Mutating a helical minibinder against a galectin

A phenylalanine ended the chain of the target, a galectin from the minke whale Balaenoptera acutorostrata, placing an aromatic ring beside strands rich in valine and leucine.

Target sequence: MQLPSLPVRGPGSSNCPSCMNVPYKTSLPDGFEVGTVMLVLGIVPRGADRFYINLLCSDDPGSETVLHFNPRLDESTVVFNTLKCGEWGPEERGLGIPFQRGQKFHLLLVASKRGFKVVIEDSEYHHFLYRLPPERACVVEVGGDVQLELVEIF

Starting 70-residue binder: RFERFAAYLERVAETTDDVAYFEFLYRIFYLALRYYLDDDDDDDDDDDDLAALIELEDLYEYFRARHRRF

The predicted pose of the binder on its target:
Amino acid sequence: MQLPSLPVRGPGSSNCPSCMNVPYKTSLPDGFEVGTVMLVLGIVPRGADRFYINLLCSDDPGSETVLHFNPRLDESTVVFNTLKCGEWGPEERGLGIPFQRGQKFHLLLVASKRGFKVVIEDSEYHHFLYRLPPERACVVEVGGDVQLELVEIF
Amino acid sequence: RFERFAAYLERVAETTDDVAYFEFLYRIFYLALRYYLDDDDDDDDDDDDLAALIELEDLYEYFRARHRRF
Repeated sequence: MQLPSLPVRGPGSSNCPSCMNVPYKTSLPDGFEVGTVMLVLGIVPRGADRFYINLLCSDDPGSETVLHFNPRLDESTVVFNTLKCGEWGPEERGLGIPFQRGQKFHLLLVASKRGFKVVIEDSEYHHFLYRLPPERACVVEVGGDVQLELVEIF
Repeated sequence: RFERFAAYLERVAETTDDVAYFEFLYRIFYLALRYYLDDDDDDDDDDDDLAALIELEDLYEYFRARHRRF
């Protein structure tokens, strides 16, 4: 997939000269309601082990997490979970790892009627059925071993 | 609702000469609609979703006509 006309990377001193700060946080005043789409353009660094996208109910340290999306290059899978009442639920793991160290990626997170669909490089990777209402997710956080070129929420 | 994305895509179609960027966003919007509709199609008589798909195809044809010589 050809990415948009984003700034080119400089030589060795910065792999993403216009990359966003990580961890990245933004507010969703109306929540991640059904019909919301998030687009993430990023780069997995060569030394990456794990990164995450969290859909959080608040900005507080003990916030419930509607979706914890956690690619684990070191385990060759992506872990999905929900933090509810201070406890993680059962993990869901997708088939394989649709990210490569040192490579760009694009990812869609689609709030469909029954769950979040995660689409990576034009293919659905996993469908995570809602365990908490998606409209409760009012903060998006992206962090860990990732470089971000774009985060847009529609 | 995909209305915000559709509006963003319309603005890009009217204001940009970057064909590759528009086609990337068009593909992204199409994929989002496809996976959204595919998940919910047991009672998928939602006219808003169908209308959004039709408007997307019309917008693509408008953009292609405007830039056909490139």

Nothing here was measured in an experiment: both the structures and the effects on binding were computed.

The binder's first helix rested Arg4, Phe5 and Tyr8 against that terminal residue, target Phe154, while its second helix crossed the strands. Each mutant was made from the running best and compared with it.

The first mutant changed Thr15 to Ala, Leu31 to Arg and Tyr35 to Thr. Thr15 had no lasting target contact. On the second helix, Leu31 had touched target Asp122, and Tyr35 had covered target Lys117, Val119 and Glu124. The mutant ranked far higher and became the running best. The binder shifted, setting Arg31 against target Leu108 and Val119, and Thr35 against target Val110, Lys117 and Val119. A smaller residue at 35 may have let the helix settle, though no mutation was tested alone.

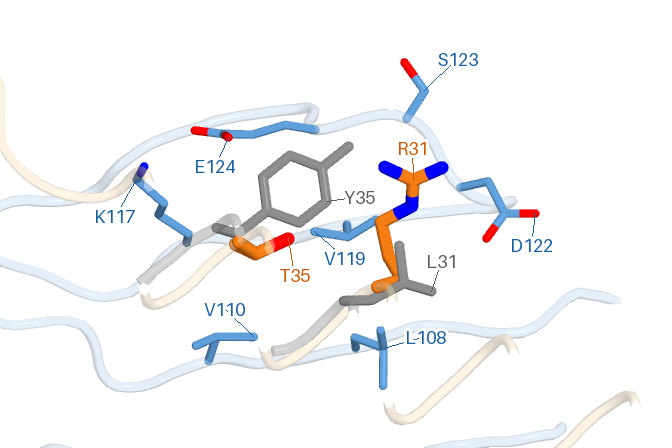
Tyr35 to Thr and Leu31 to Arg, with old side chains gray, new ones orange, and target residues including Leu108, Lys117 and Val119 blue. Throughout, dashed lines are the polar contacts of just the one model drawn; some don't hold up in repeat predictions, and the text doesn't count them.

On the first helix, Arg4 to Val was paired with Tyr8 to Phe. Both old residues had touched target Phe154, and Arg4 had hydrogen-bonded to the target backbone at Gly35 and Phe154. This pair came out behind in the prediction. Both replacements kept target Phe154, with Val4 adding target Met1 and Phe8 adding target Pro4 and Leu6. These contacts may not have repaid the lost hydrogen bonds.

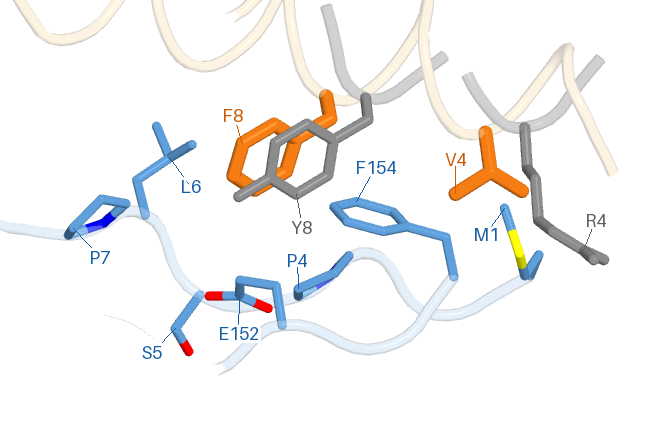
Tyr8 to Phe and Arg4 to Val near target Met1, Pro4, Leu6 and Phe154.

Arg4 to Val was then combined with Ile28 to Leu, where the isoleucine had lain against target Leu39, His106 and Leu108. The ranking hardly moved, and neither mutation was kept. Leu28 met the same partners, as might be expected of an isomer. Val4 again lacked the arginine's hydrogen bonds, so those appeared dispensable in this combination.

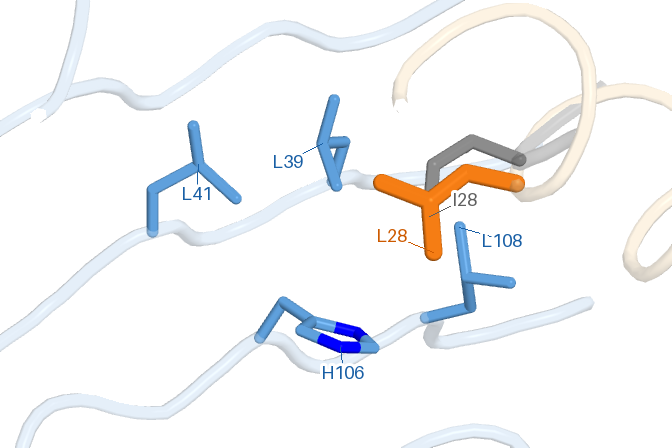
Ile28 to Leu among target Leu39, Leu41, His106 and Leu108.

Next, Ile28 to Leu came with Phe29 to Leu, at a second-helix position that had touched target Phe154. The pair was predicted to boost binding and was carried forward. In a shifted pose, Leu28 retained only target His106, Leu29 still met target Phe154, and binder Ala32 gained target Leu108, while binder Arg4 lost its hydrogen bonds. The slimmer residue at 29 may have allowed a better fit, although its effect was not isolated.

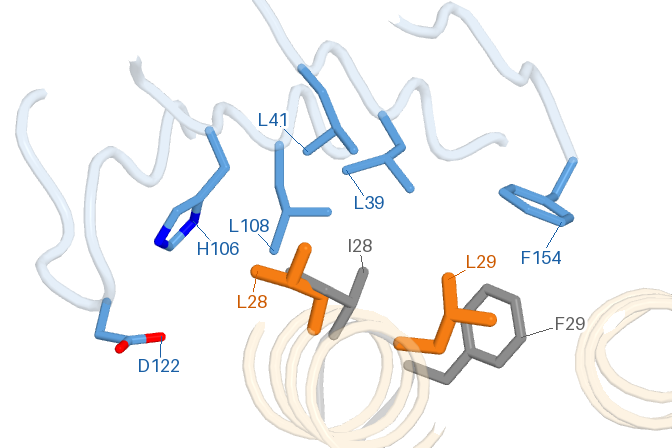
Ile28 to Leu and Phe29 to Leu with target Leu39, His106, Leu108 and Phe154.

Another mutant changed Leu28 to Phe and Tyr36 to Asn. Leu28 had touched target His106, while Tyr36 had rested on target Gly35, Val110 and Ser112. It ranked far lower, and the binder could not be placed reliably. A ring at 28 may have crowded the strands, and a small, polar asparagine probably could not replace the tyrosine's broad surface.

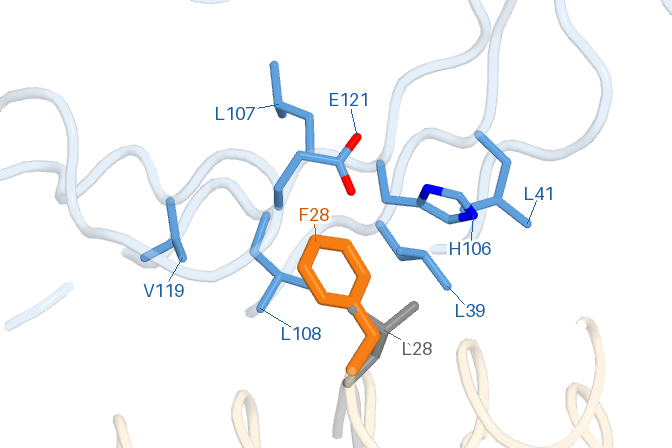
Leu28 to Phe beside target Leu39, His106 and Leu108.

Arg4 to Phe and Ala32 to Asp altered residues that had touched target Phe154 and target Val37 and Leu108, respectively. Predicted binding fell sharply, with no dependable arrangement of the complex. Aspartate was the likelier cause, since burying a charge against hydrocarbon side chains strips away its water without supplying a partner.

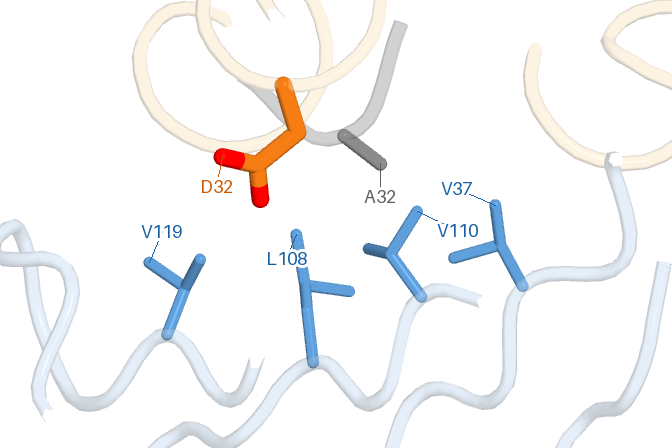
Ala32 to Asp facing target Val37, Leu108, Val110 and Val119.

Leu28 to Tyr was tried with Arg31 to Leu. Leu28 had met target His106, and Arg31 had stretched over target Leu108 and Val119. The mutant came out far behind in the prediction. Yet Tyr28 hydrogen-bonded to target His106 and added target Leu39 and Leu108, while Leu31 kept the arginine's partners and added target Asp122. Elsewhere, binder Phe24 lost target His106 and binder Tyr8 lost target Glu152, hinting that local gains disturbed the wider fit.

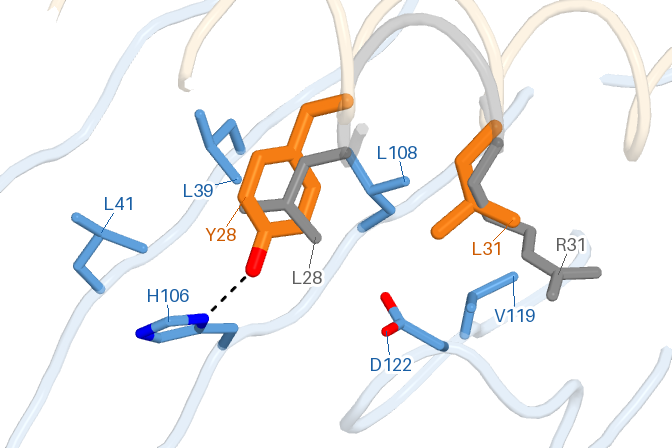
Leu28 to Tyr and Arg31 to Leu with target His106, Leu108, Val119 and Asp122.

Arg1 to His and Leu25 to Ala followed. Arg1, at the binder's tip, had touched target Gly35, and Leu25 had only grazed target Leu39 and Leu150. This mutant ranked lower. His1 kept the glycine contact, but Ala25 had no persistent partner. The leucine may have filled useful space or supported the binder's fold, though the contacts did not settle this.

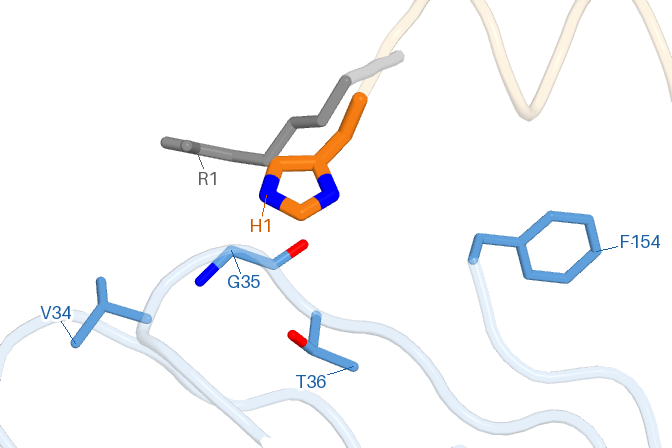
Arg1 to His near target Val34, Gly35 and Thr36.

The next mutations were Ala15 to Asn and Tyr21 to Arg. Ala15 had brushed target Leu6, and Tyr21 had skimmed target Arg9, Leu41 and Leu150. Predicted binding was essentially unchanged, so the running best stayed. Asn15 made no lasting contact and Arg21 only just reached target Leu3 and Leu41, suggesting tolerant positions at the rim.

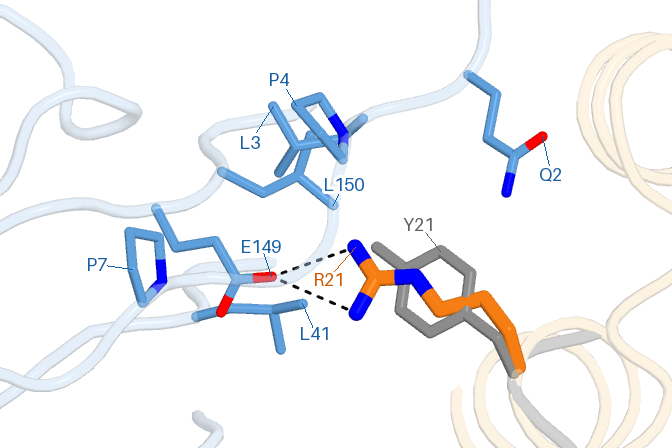
Tyr21 to Arg near target Leu3, Leu41 and Leu150.

Phe24 to Asn was joined by Asp40 to Gln. Phe24 had leaned on target Leu41 and His106, while Asp40, in the loop after the second helix, had grazed target Lys113. The mutant ranked about level and was not kept. Asn24 scarcely reached target His106, and Gln40 remained marginal. A new salt bridge from binder Arg27 to target Asp122 may have offset the missing ring.

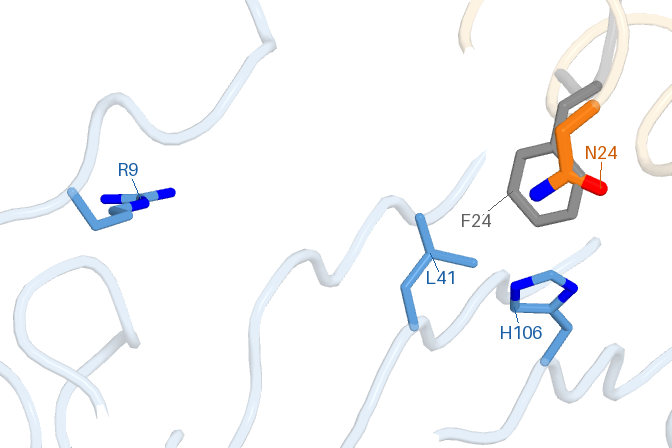
Phe24 to Asn with target Arg9, Leu41 and His106.

One mutant combined Arg4 to Ala, Phe5 to Arg and Ala32 to Pro. Arg4 and Phe5 had shared target Phe154, Phe5 and Ala32 had shared target Val37, and Ala32 had also met target Leu108. The combination was predicted to diminish binding greatly, and no trustworthy pose emerged. Arginine brought charge to a hydrophobic patch and proline tends to break helices, so either could have been responsible.

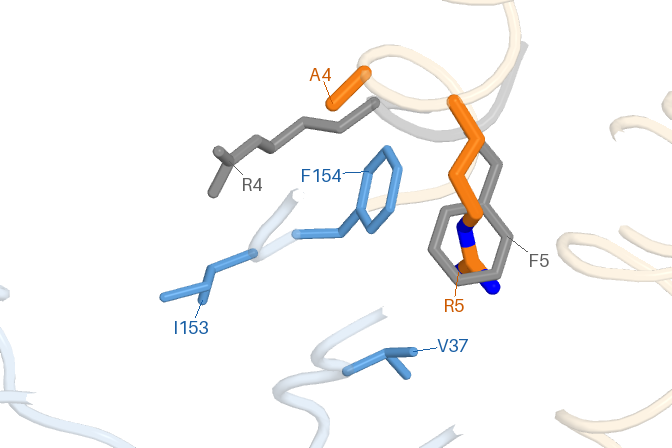
Phe5 to Arg and Arg4 to Ala near target Val37 and Phe154, with the mutant overlaid on the earlier pose.

Arg1 to Tyr, Tyr8 to Trp and Asp40 to Glu came next. Arg1 had touched target Gly35, Tyr8 had lain on target Glu152 and Phe154, and Asp40 had brushed target Lys113. The result ranked far lower. Tyr1 and Glu40 made little or no contact, whereas Trp8 kept the tyrosine's partners and added target Leu39 and Leu150. Tryptophan may have been too bulky, but the contacts alone did not explain so large a drop.

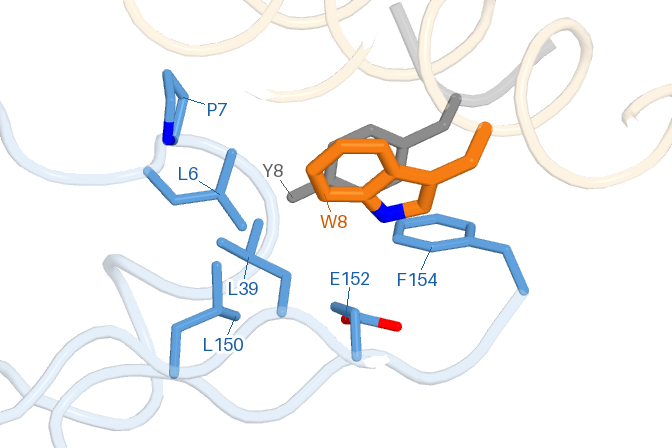
Tyr8 to Trp among target Leu39, Leu150, Glu152 and Phe154.

Leu33 to Ile accompanied Asp38 to Glu. Leu33, on the second helix, had no regular target partner, and loop residue Asp38 had only grazed target Lys117. This mutant came out ahead in the prediction and became the running best. Ile33 stayed out of the interface, Glu38 made a backbone hydrogen bond with target Lys117, and binder Tyr36 gained target Lys113. Together, the mutations may have seated the helix end and loop more favorably.

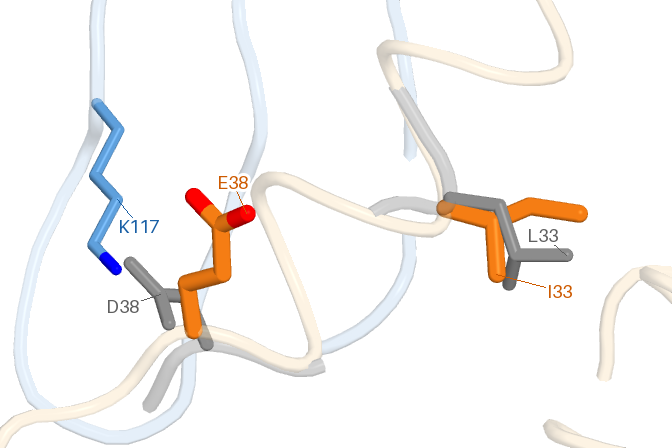
Asp38 to Glu and Leu33 to Ile with target Lys117.

Arg1 to Glu and Tyr36 to Glu were tested together. Arg1 had touched target Gly35, and Tyr36 had by now spread across target Val34, Gly35, Val110, Ser112 and Lys113. The mutant fell far behind in the prediction, leaving the binder's position uncertain. A flexible, charged side chain was probably a poor substitute for the broad ring.

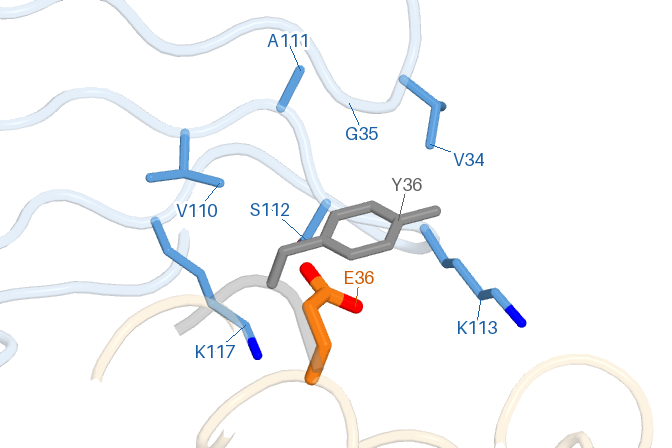
Tyr36 to Glu beside target Val34, Gly35, Val110, Ser112 and Lys113.

Another combination was Phe24 to Leu, Leu28 to Ile and Arg69 to Pro. Phe24 had touched target Leu41 and His106, Leu28 only that histidine, and Arg69 nothing consistently. It ranked about the same and was set aside. Leu24 lost target Leu41, Ile28 regained target Leu39 and Leu108, and Pro69 remained uninvolved. Both helix positions seemed to accept medium-sized aliphatic residues.

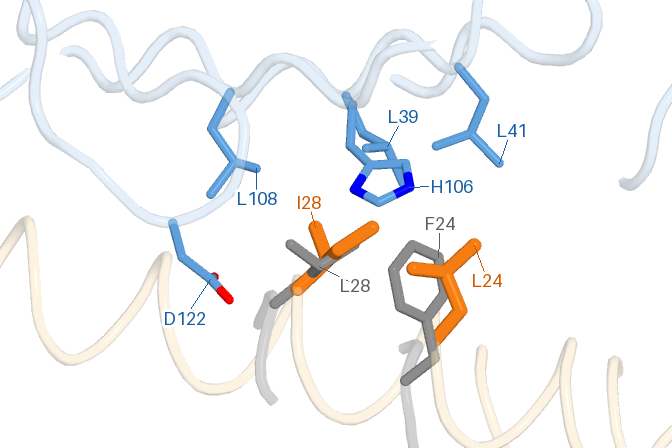
Leu28 to Ile and Phe24 to Leu with target Leu39, Leu41, His106 and Leu108.

Leu28 to Phe was then paired with Arg31 to Gln. Leu28 had touched target His106, while Arg31 had covered target Leu108 and Val119 and hydrogen-bonded to the backbone of target Asp122. A large loss of binding was predicted. The binder moved, and Phe28 traded the histidine for target Leu39, Leu107 and Leu108. Gln31 kept the hydrogen bond but lost the hydrophobic partners. Crowding at 28 was again plausible, as was insufficient reach at 31.

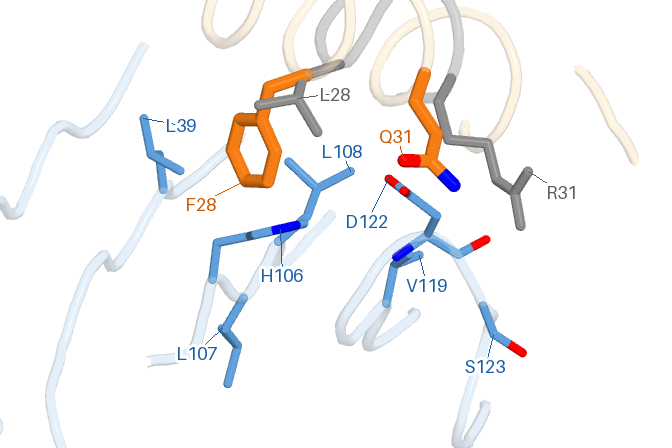
Leu28 to Phe and Arg31 to Gln with target Leu39, His106, Leu108, Val119 and Asp122.

Tyr8 to Phe and Arg31 to Lys replaced the ring on target Glu152 and Phe154 and the long side chain over target Leu108 and Val119. The prediction was roughly a tie, leaving the running best in place. Both replacements kept those partners, although Lys31 lacked the hydrogen bond to target Asp122. This suggested that the hydroxyl at 8 was dispensable, and that a long, basic side chain at 31 mattered more than that bond.

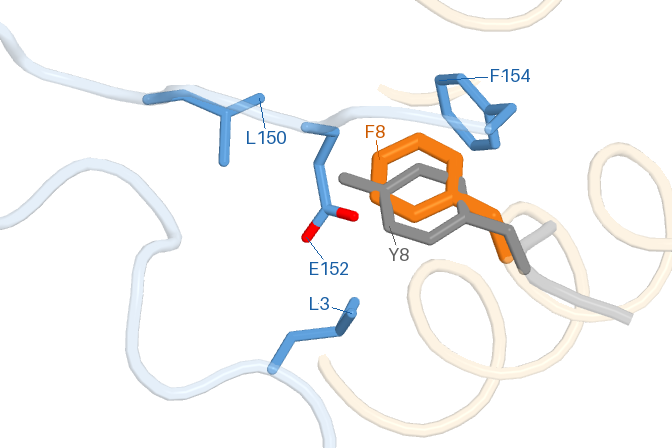
Tyr8 to Phe near target Leu3, Glu152 and Phe154.

Tyr8 to Phe was also combined with Tyr36 to Leu. Tyr8 had touched target Glu152 and Phe154, and Tyr36 had spanned the target patch around Gly35, Val110 and Ser112. The mutant ranked lower. Phe8 kept its partners, but Leu36 reached only target Val110, and binder Thr35 lost target Val119 and its backbone hydrogen bond with target Lys117. Since Phe8 had just been tolerated, the reduced coverage at 36 was the likelier cause.

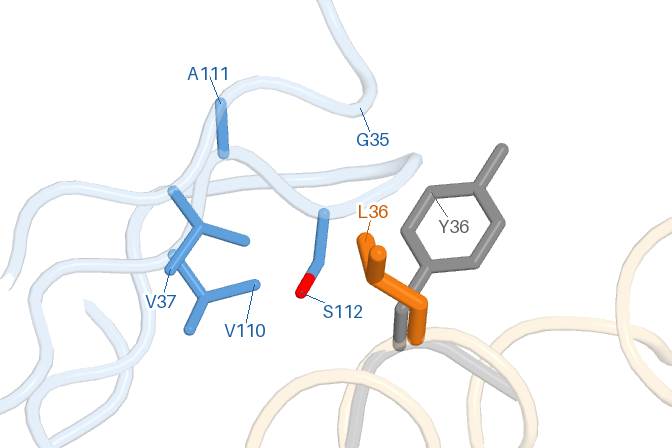
Tyr36 to Leu near target Gly35, Val110 and Ser112, with the old binder overlaid on the new pose.

The best design overall carried Thr15 to Ala, Ile28 to Leu, Phe29 to Leu, Leu31 to Arg, Leu33 to Ile, Tyr35 to Thr and Asp38 to Glu. It ranked far higher than the start, and its interface was predicted with confidence.

Final binder sequence: RFERFAAYLERVAEATDDVAYFEFLYRLLYRAIRTYLEDDDDDDDDDDDLAALIELEDLYEYFRARHRRF

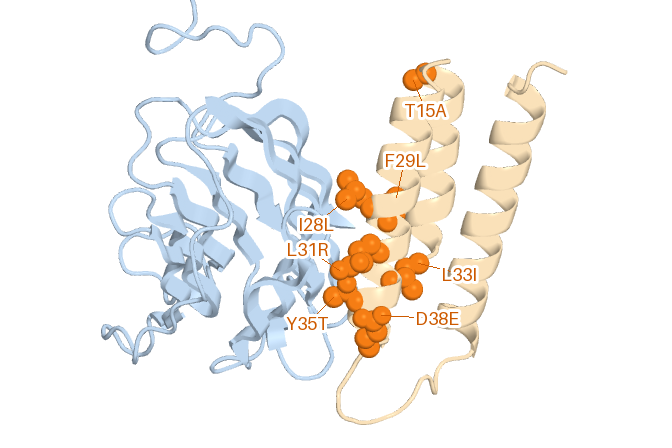
The final complex, with the target pale blue, the binder pale orange, and side chains that differ from the start as orange spheres.

The predictions favored a binder that covered this galectin's hydrophobic strands without crowding them. Around target Phe154, that meant Phe5, tyrosine or phenylalanine at 8, and Leu29. Along the second helix, it meant leucine or isoleucine at 28, arginine or lysine at 31 over target Leu108 and Val119, a small Ala32, a compact Thr35 and a broad Tyr36. An acidic binder loop completed the modelled interface, with Glu38 and Asp39 engaging target Lys117 and Asp41 pairing with target Arg114. Binder positions 15, 21 and 24 appeared more forgiving.

The predictions disfavored mutants with an aromatic ring at 28, tryptophan at 8, charge at 5 or 32, proline at 32, or no ring at 36, though each of these came alongside other mutations. For this target, side chains that fitted the available space appeared to matter more to predicted binding than extra contacts did.